# Nanobody mutants against a Nif11-like leader peptide domain protein

The target is a Nif11-like leader peptide domain protein from Synechococcales.

Target sequence: MDPSSLPVSKRITLLVRALNGAEKTNQALATCADGDAMVDILLGASAKLGLRLTRRDLTETPPIRDWIWFKNNQPLITIGK

Starting nanobody, numbered sequentially rather than by an antibody scheme: QVQLVESGGGLVQAGGTLKLSCAASGSISSFNYMAWYRQAPGKQRELVASIYRNGFELYADSVKGRFTISKDNAENTLYLRMNSLKPEDTAVYYCKAARRRRGRAFVYWGQGTQVTVSS

Folding the sequences together gives this model.
């Protein structure tokens, strides 16, 4: 089966499901500093799975779009600086 | 502010090897990740490799098996060892580092070092 022939939304769903149990990847996603790093990690996972998702696919398609937005727009508390 | 300064670029024949360094003015152990990006003329900047605090490493498909990212926390330096260089690897290579402190993301970029691979 060639998953890259599926609609982008289906391929996003497959990517999200593949993250279950991917401990090192999930830890990197949870602790990365910004949304650009999150996209980089997810593009790498897409490549390993043969999903051929693009940066635009990730940034424009839920639920990953919303994860990236949240990471970039997390309220910041600035103390002393 | 952390400053990042790349070095080690230059002109090399196809099939050759180069080692890029990125010296940080502060401790690199505090970064959530560091990375190398590259930009060729007329193209968008692209990820080459990144290394995360938990040991996760990520490589662009075009460099996998040929390039190795590493860091030395004692020397506050990030490295990129580039083997089997091809003309298509010609680009300006940029060092990136990022960390989150008290909920705030800090992202730092170097000024870049030119790598030119001749056929």
């Amino acid at each position: 089966m060639d998953p890259s022939s599926l609609p982008v939304s289906k391929r996003i769903t497959l990517l999200v499901r593949a993250l279950n149990g991917a401990e090192k990847t999930n830890q990197a996603l949870a602790t990365c500093a910004d949304g650009d790093a999150m996209v980089d990690i997810l593009l790498g996972a897409s490549a390993k799975l043969g999903l051929r998702l693009t940066r635009r696919d990730l940034t424009e398609t839920p639920p990953i779009r919303d994860w990236i937005w949240f990471k970039n727009n997390q309220p910041l508390i600035t103390i002393g600086k | 502010q952390v400053q990042l300064v790349e070095s080690g670029g230059g002109l090399v024949q196809a099939g050759g090897t180069l080692k890029l360094s990125c010296a940080a003015s502060g401790s690199i152990s505090s970064f959530n990740y560091m990375a190398w990006y590259r930009q060729a003329p007329g193209k968008q900047r692209e990820l080459v490799a990144s290394i995360y605090r938990n040991g996760f490493e990520l490589y662009a498909d075009s460099v996998k098996g040929r390039f190795t990212i590493s860091k030395d926390n004692a020397e506050n330096t990030l490295y990129l060892r580039m083997n089997s260089l091809k003309p298509e690897d010609t680009a300006v290579y940029y060092c990136k580092a990022a960390r989150r402190r008290r909920g705030r993301a800090f992202v730092y970029w170097g000024q870049g070092t030119q790598v030119t691979v001749s056929s």

All structures and binding effects described here, however plausible, were computed rather than measured.

## 1. Asn32→Asp, Asn54→His, Leu58→Ala, Arg102→Gly

The binder's Asn32 and Asn54 hydrogen-bonded to the target backbone at Thr31 and Lys24, respectively, while Leu58 lay against target Asp40 and Arg102 against target Ile79. This variant was predicted to lose much affinity relative to the starting design, which remained the incumbent, the best design so far. No reliable binding mode emerged. Disturbed hydrogen bonds and lost packing were both possible causes.

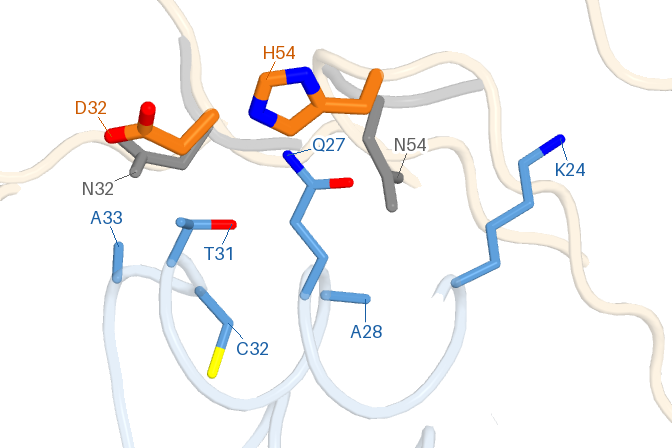
Asn54→His and Asn32→Asp overlaid on the earlier pose near target Lys24, Gln27 and Thr31, with old side chains gray, new ones orange and target residues blue. Only one of the repeated predictions is pictured each time, with dashes for its possible hydrogen bonds; the text follows the consensus of the predictions, so the two can differ.

## 2. Ala105→Gln

Ala105, in the binder's CDR3, only grazed target Ala33 and Leu76. In the computational screen, glutamine was predicted to weaken binding greatly, and the complex could not be modelled with confidence. The longer side chain may have lacked room beside the target's loops.

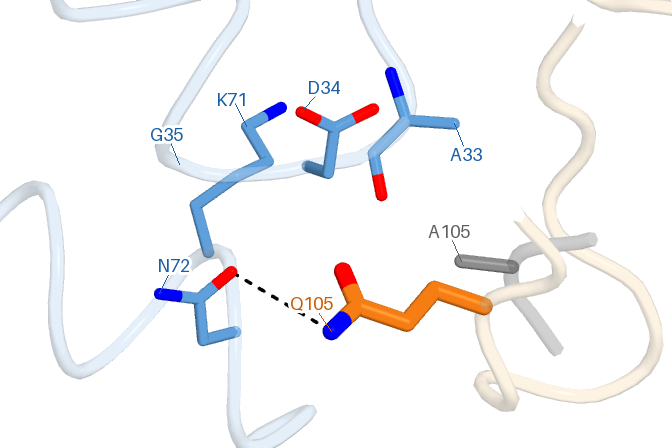
Ala105→Gln beside target Ala33, Asp34 and Lys71.

## 3. Tyr33→Met, Asn54→Asp, Phe56→Leu, Arg99→Leu

The binder's Tyr33 hydrogen-bonded to target Asp34, and Asn54 to the backbone of target Lys24. Phe56 covered target Ala28 and Ile41, while Arg99 brushed target Ala33. Together, the changes were predicted to hinder binding severely, leaving no dependable pose. Methionine and aspartate both removed side-chain hydrogen-bond donors, a possible but untested explanation.

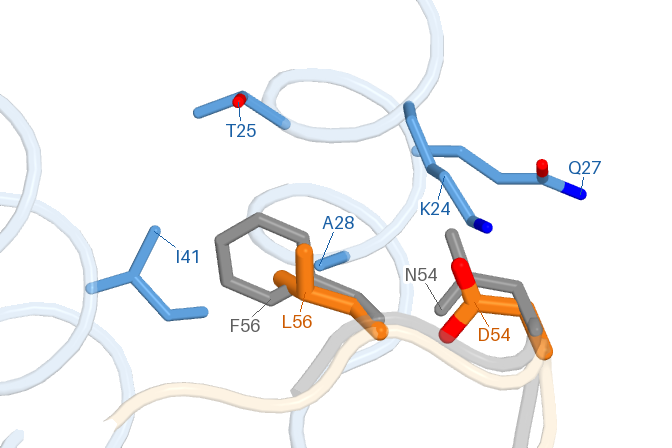
Phe56→Leu and Asn54→Asp overlaid on the earlier pose near target Lys24, Gln27, Ala28 and Ile41.

## 4. Arg100→Glu

Arg100, in CDR3, hydrogen-bonded to the target backbone at Ala33 and Lys71. Predicted engagement of the target waned sharply with glutamate, and the binder's placement became uncertain. Arginine can donate hydrogen bonds to several backbone carbonyls at once, which the shorter, negatively charged glutamate presumably could not replace.

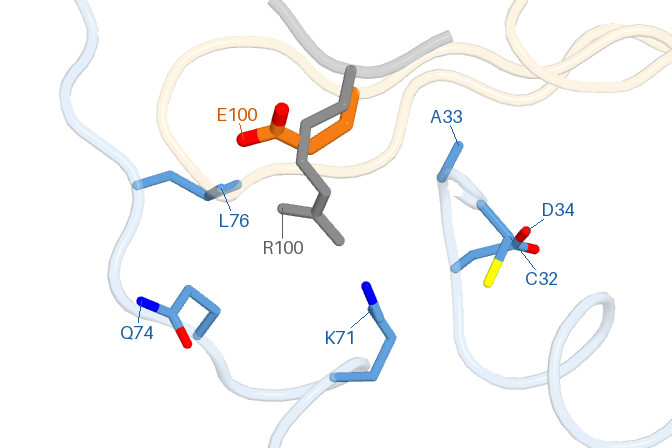
Arg100→Glu overlaid on the earlier pose near target Ala33, Asp34 and Lys71.

## 5. Tyr33→Arg, Tyr52→Asn, Arg100→Tyr, Arg102→Phe

The binder's Tyr33 bonded to target Asp34, and Arg100 to the target backbone. Tyr52, in CDR2, rested against target Ala28 and Ile41, and Arg102 against target Ile79. The mutant was predicted to lose affinity heavily and yielded no trustworthy complex. Replacing Arg100 might have been enough, although the other changes could have contributed.

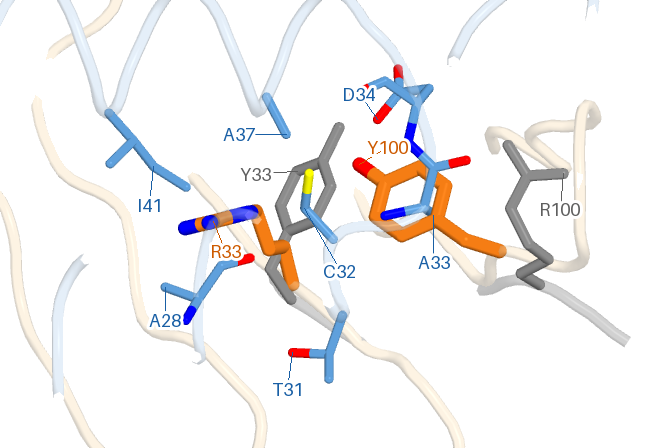
Tyr33→Arg and Arg100→Tyr overlaid on the earlier pose near target Ala33, Asp34 and Ala37.

## 6. Tyr52→Ile, Lys96→Ile, Ala98→Gly, Arg99→Leu

The binder's Tyr52 covered target Ala28 and Ile41, and Lys96 formed a salt bridge with target Asp34. Ala98 and Arg99 lightly touched the target around Ala33. The screen predicted far weaker binding, without a credible pose. Losing a broad aromatic surface and a charge pair together may have been costly.

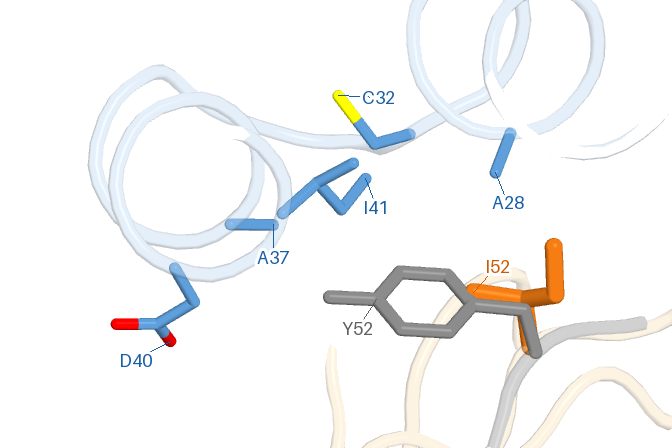
Tyr52→Ile overlaid on the earlier pose near target Ala28, Cys32 and Ile41.

## 7. Phe56→Leu, Arg99→Glu, Arg104→Glu, Phe106→Val

Phe56, in CDR2, lay against target Ala28 and Ile41. In CDR3, Arg99 grazed target Ala33, while Arg104 and Phe106 had no lasting target contact. These changes were predicted to help binding, and the mutant became the incumbent, carrying all four forward.

The binder's Leu56 now leaned against target Lys24, Glu99 still grazed target Ala33, and Glu104 and Val106 made no steady contact. Arg100 gained a hydrogen bond to target Gln74. However, Lys96 lost its salt bridge, and Leu58 left target Asp40, lying instead against target Ile41. Reducing the positive charge of the arginine-rich CDR3 may have helped it settle, but the contacts gave no clear explanation, and no single change could be credited.

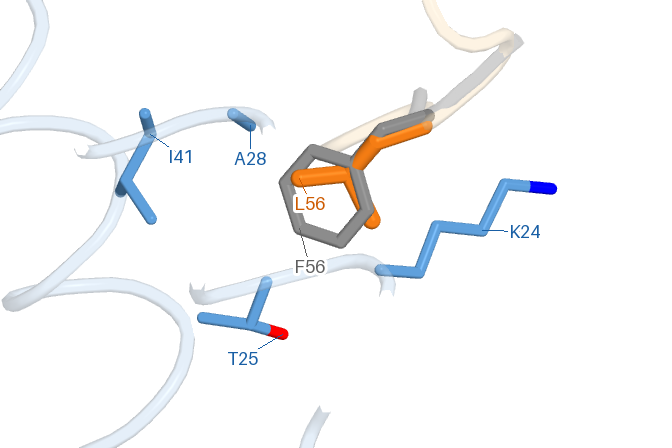
Phe56→Leu beside target Lys24, Ala28 and Ile41.

## 8. Tyr33→Phe

Tyr33, in the incumbent's CDR1, hydrogen-bonded to target Asp34 and nestled against it and target Ala37. Modelled engagement fell steeply with phenylalanine, and no pose was convincing. Because only a hydroxyl was removed, the hydrogen bond to the aspartate probably mattered.

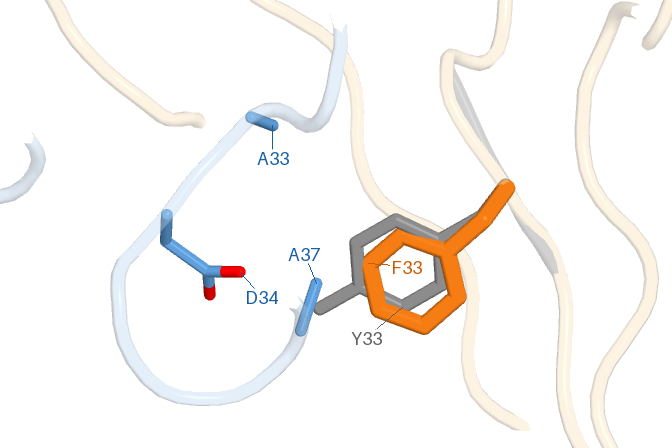
Tyr33→Phe overlaid on the earlier pose near target Ala33, Asp34 and Ala37.

## 9. Tyr33→Leu

This change replaced the same binder tyrosine, the partner of target Asp34 and Ala37, with an aliphatic residue. The variant was predicted to lose a great deal of affinity and could not be placed reliably. Like phenylalanine, leucine offered the target's carboxylate no hydrogen bond, suggesting that hydrophobic contact was insufficient here.

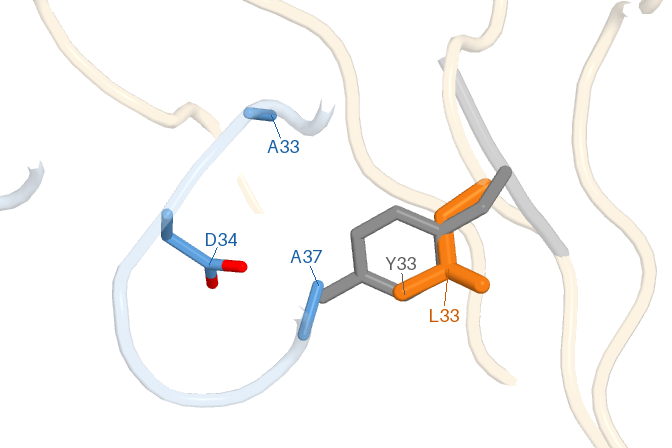
Tyr33→Leu overlaid on the earlier pose near target Ala33, Asp34 and Ala37.

## 10. Leu58→Phe, Lys96→Glu, Arg102→Lys, Val107→Thr

The binder's Leu58 sat against target Ile41. Lys96 skimmed target Asp34 and Asp36, Val107 skimmed target Asp34, and Arg102 no longer had a steady partner. In the screen, this combination was predicted to weaken binding drastically, with no dependable pose. Glu96 may have been repelled by the two target aspartates, though its effect was not isolated.

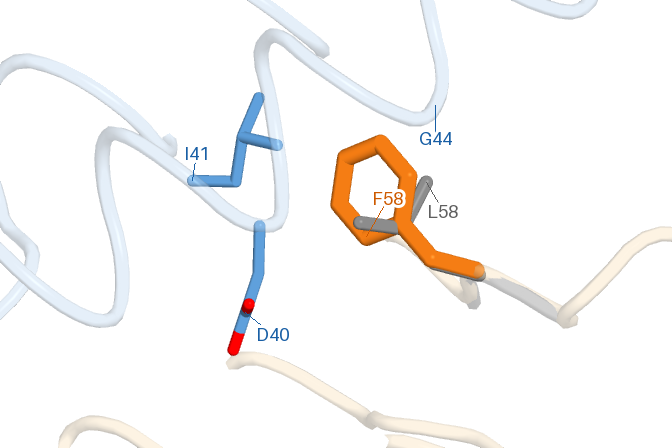
Leu58→Phe overlaid on the earlier pose near target Asp40, Ile41 and Gly44.

## 11. Asn54→Leu, Leu56→Tyr, Leu58→Arg, Arg102→Trp

The binder's Asn54 hydrogen-bonded to target Gln27 and the backbone of target Lys24. Leu56 and Leu58 met target Lys24 and Ile41, respectively, while Arg102 had no persistent contact. The changes were predicted to hinder binding greatly, and the pose was unresolved. Leucine could not reproduce the asparagine's side-chain bonds, and the larger neighbors may have crowded CDR2 against the target's helices.

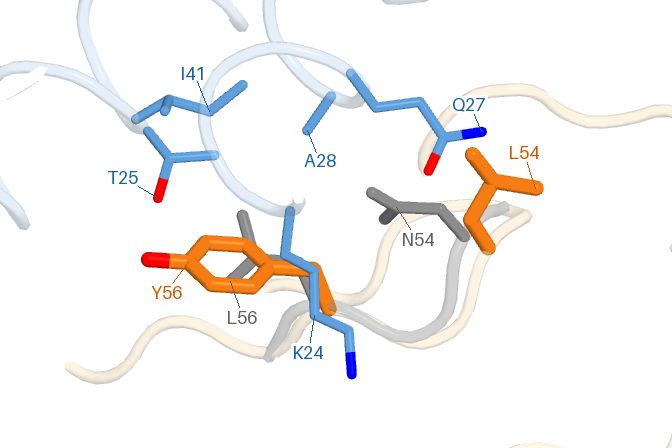
Asn54→Leu and Leu56→Tyr overlaid on the earlier pose near target Lys24, Gln27 and Ala28.

## 12. Arg100→Met

The incumbent's Arg100 hydrogen-bonded to target Gln74 and to the backbone of target Ala33 and Lys71. Predicted engagement dropped sharply with methionine, leaving no reliable complex. Methionine kept a long, flexible chain without introducing negative charge, so this result and the glutamate one both pointed to a need for arginine's charged, hydrogen-bonding tip.

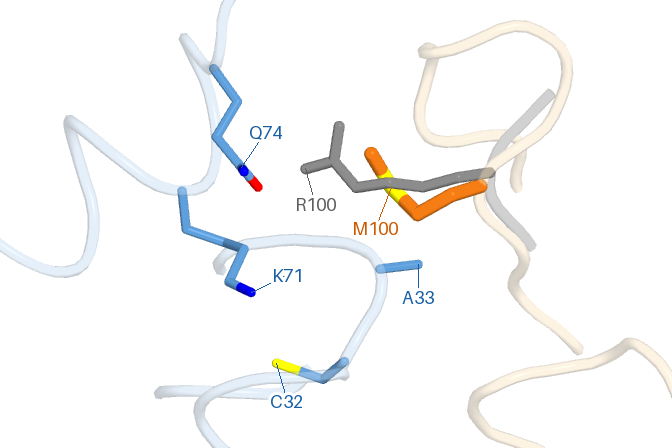
Arg100→Met overlaid on the earlier pose near target Ala33, Lys71 and Gln74.

## 13. Tyr33→Asp, Asn54→Val, Arg100→Leu, Glu104→Arg

The binder's Tyr33, Asn54 and Arg100 held hydrogen bonds to the target, including at Asp34, Gln27 and Lys71, respectively. Glu104 had no stable contact. This variant was predicted to lose much affinity, and its position was uncertain. Three polar anchors disappeared at once, and the new aspartate may have repelled target Asp34.

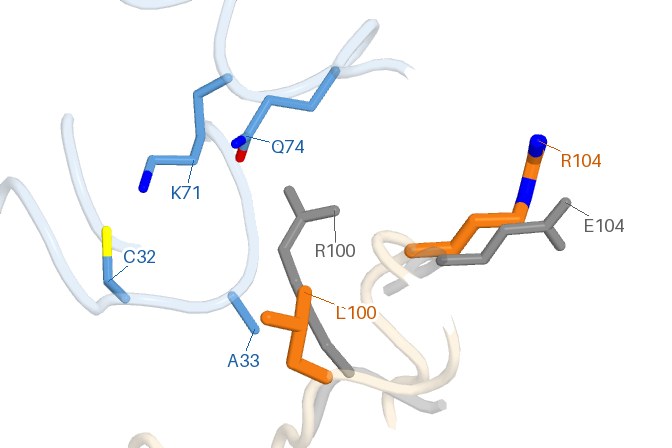
Arg100→Leu and Glu104→Arg overlaid on the earlier pose, with target Ala33, Lys71 and Gln74.

## 14. Asn32→His, Tyr33→Val, Tyr52→Val, Gly55→Glu

In the binder, Asn32 bonded to the backbone of target Thr31 and Tyr33 to target Asp34. Tyr52 covered target Ala28 and Ile41, and Gly55 brushed target Lys24. The screen predicted much weaker binding and produced no convincing pose. Val33 repeated the nonpolar chemistry of mutants 8 and 9, making it one likely contributor.

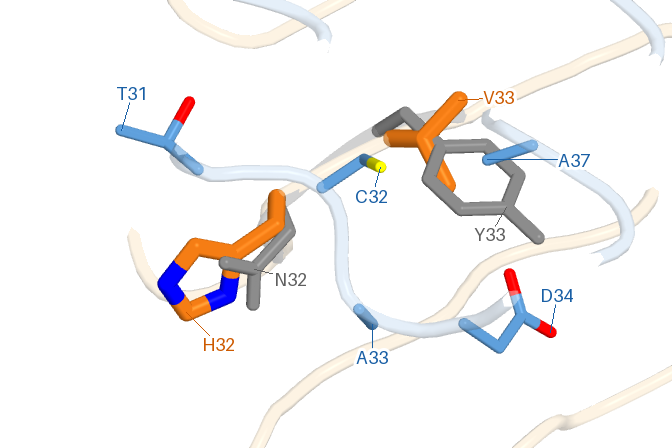
Asn32→His and Tyr33→Val overlaid on the earlier pose near target Thr31, Ala33 and Asp34.

## 15. Tyr52→Lys, Leu58→Glu, Arg100→Lys, Gly103→Ser

The binder's Tyr52 and Leu58 both contacted target Ile41. Arg100 bonded to target Ala33, Lys71 and Gln74, and Gly103 grazed target Gln74. The set was predicted to hinder binding severely, with no trustworthy pose. Charges beside the hydrophobic isoleucine may have been unfavorable, and lysine may have lacked arginine's spread of donors, but these effects could not be separated.

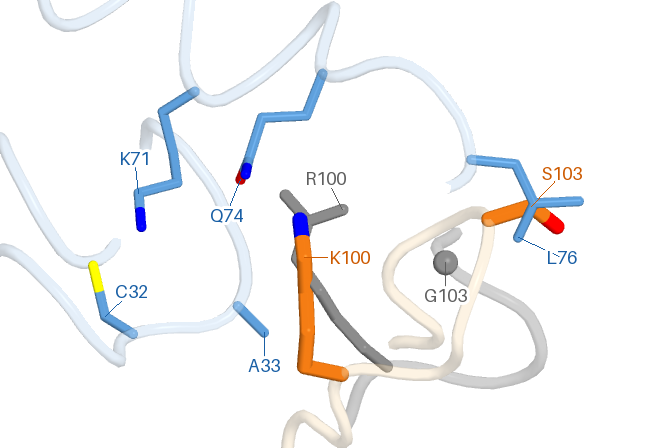
Arg100→Lys and Gly103→Ser overlaid on the earlier pose near target Ala33, Lys71 and Gln74.

## 16. Ala105→Gly

The incumbent's Ala105 sat against target Ala33. Predicted engagement waned greatly with glycine, which only skimmed that residue. The binder's Lys96 regained its salt bridge to target Asp34, and Val107 moved against the same aspartate, but Arg100 lost its hydrogen bonds to target Gln74 and the backbone of target Ala33. Together with the glutamine result, this suggested that alanine supported CDR3 without crowding it.

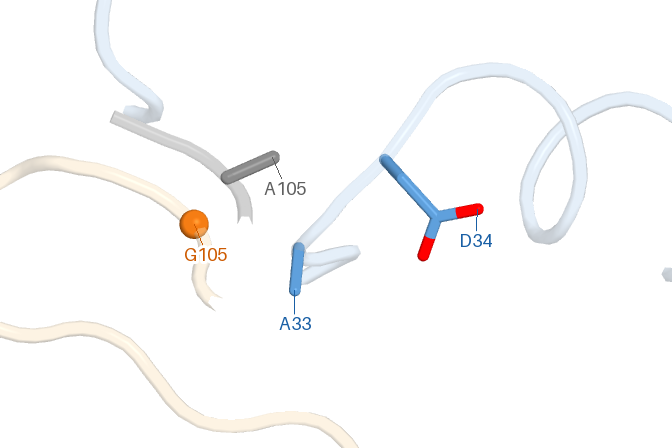
Ala105→Gly beside target Ala33 and Asp34.

## 17. Tyr33→Asn

The binder's Tyr33 still hydrogen-bonded to target Asp34, with its ring against that residue and target Ala37. The asparagine variant was predicted to gain affinity and became the incumbent.

Asn33 kept a hydrogen bond to target Asp34 and added one to the backbone of target Ala33. Elsewhere in the binder, Tyr52 reached target Cys32, Lys96 recovered its salt bridge, and Arg100 shifted its bond with target Gln74 to that residue's backbone. Unlike phenylalanine and leucine, the compact amide preserved polar contact, and it may have let the target's loop approach more closely than tyrosine allowed.

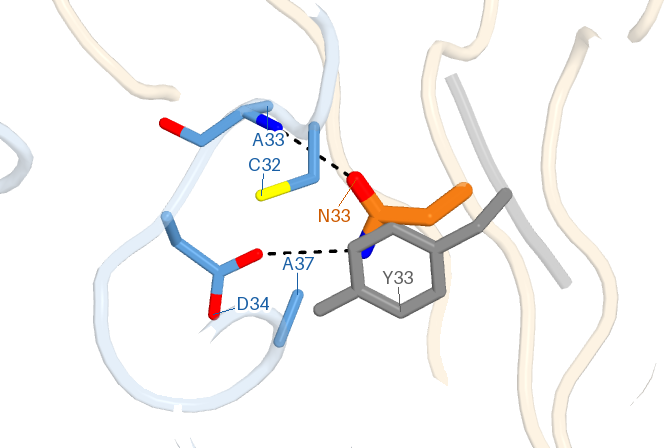
Tyr33→Asn beside target Cys32, Ala33, Asp34 and Ala37.

## 18. Asn33→Asp, Tyr52→Arg, Arg100→Phe, Gly103→Arg

The binder's Asn33 bonded to target Ala33 and Asp34, and Tyr52 covered target Ala28, Cys32 and Ile41. Arg100 held the target backbone at Ala33, Lys71 and Gln74, while Gly103 brushed target Gln74, Pro75 and Leu76. The screen predicted far weaker binding, without a reliable pose, so the incumbent stayed. Losing Arg100 and placing an acid beside target Asp34 were both plausible causes.

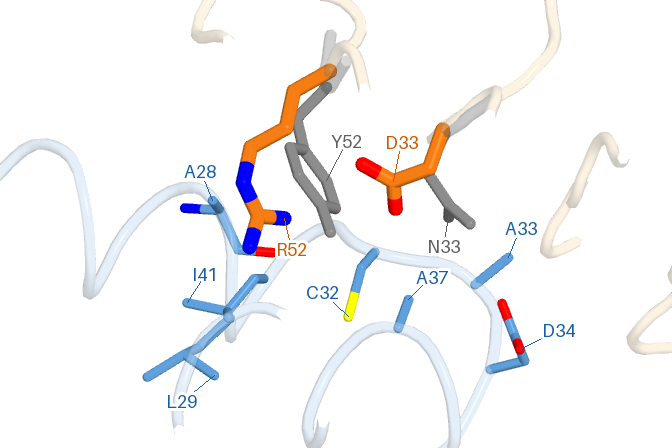
Tyr52→Arg and Asn33→Asp overlaid on the earlier pose near target Ala28, Ala33, Asp34 and Ile41.

## The resulting design and the target's preferences

Mutant 17 was the best design overall, with a confidently modelled interface and much stronger predicted binding than the start. It carried Tyr33→Asn, Phe56→Leu, Arg99→Glu, Arg104→Glu and Phe106→Val.

Final sequence: QVQLVESGGGLVQAGGTLKLSCAASGSISSFNNMAWYRQAPGKQRELVASIYRNGLELYADSVKGRFTISKDNAENTLYLRMNSLKPEDTAVYYCKAAERRRGEAVVYWGQGTQVTVSS

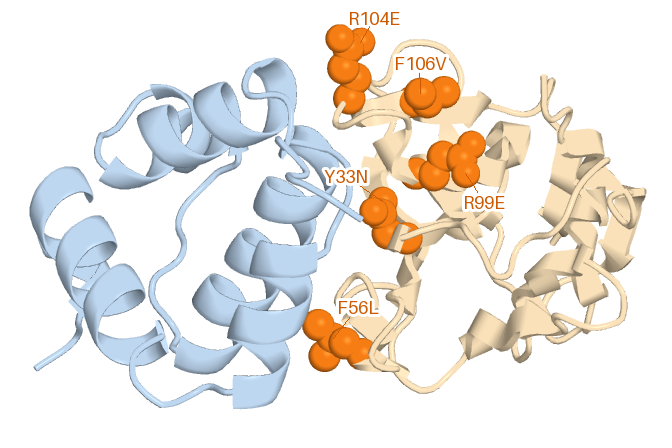
The whole final complex, with the target pale blue, the binder pale orange and side chains differing from the start as orange spheres.

The predictions favored polar partners for the target's Cys32–Asp34 loop and the backbone around its Lys71 and Gln74. Single changes gave the clearest guidance: a compact, neutral hydrogen-bonding residue at binder position 33, arginine at 100 and alanine at 105. They argued against nonpolar residues at 33, replacing the arginine at 100, and either enlarging or removing the side chain at 105.

Other preferences were less certain because they rested on modelled contacts and combined changes. The binder's Asn32 and Asn54 supplied hydrogen bonds to target Thr31, Lys24 and Gln27. Tyr52 and Leu58 covered the hydrophobic patch around target Ile41, and Leu56 met target Lys24. Lys96 paired with target Asp34, while the untested framework residues Tyr37 and Leu47 met target Asp40. The predictions favored keeping these residues, along with the less positive CDR3 of mutant 7, and avoiding acids facing target Asp34 or charges against the target's hydrophobic patch.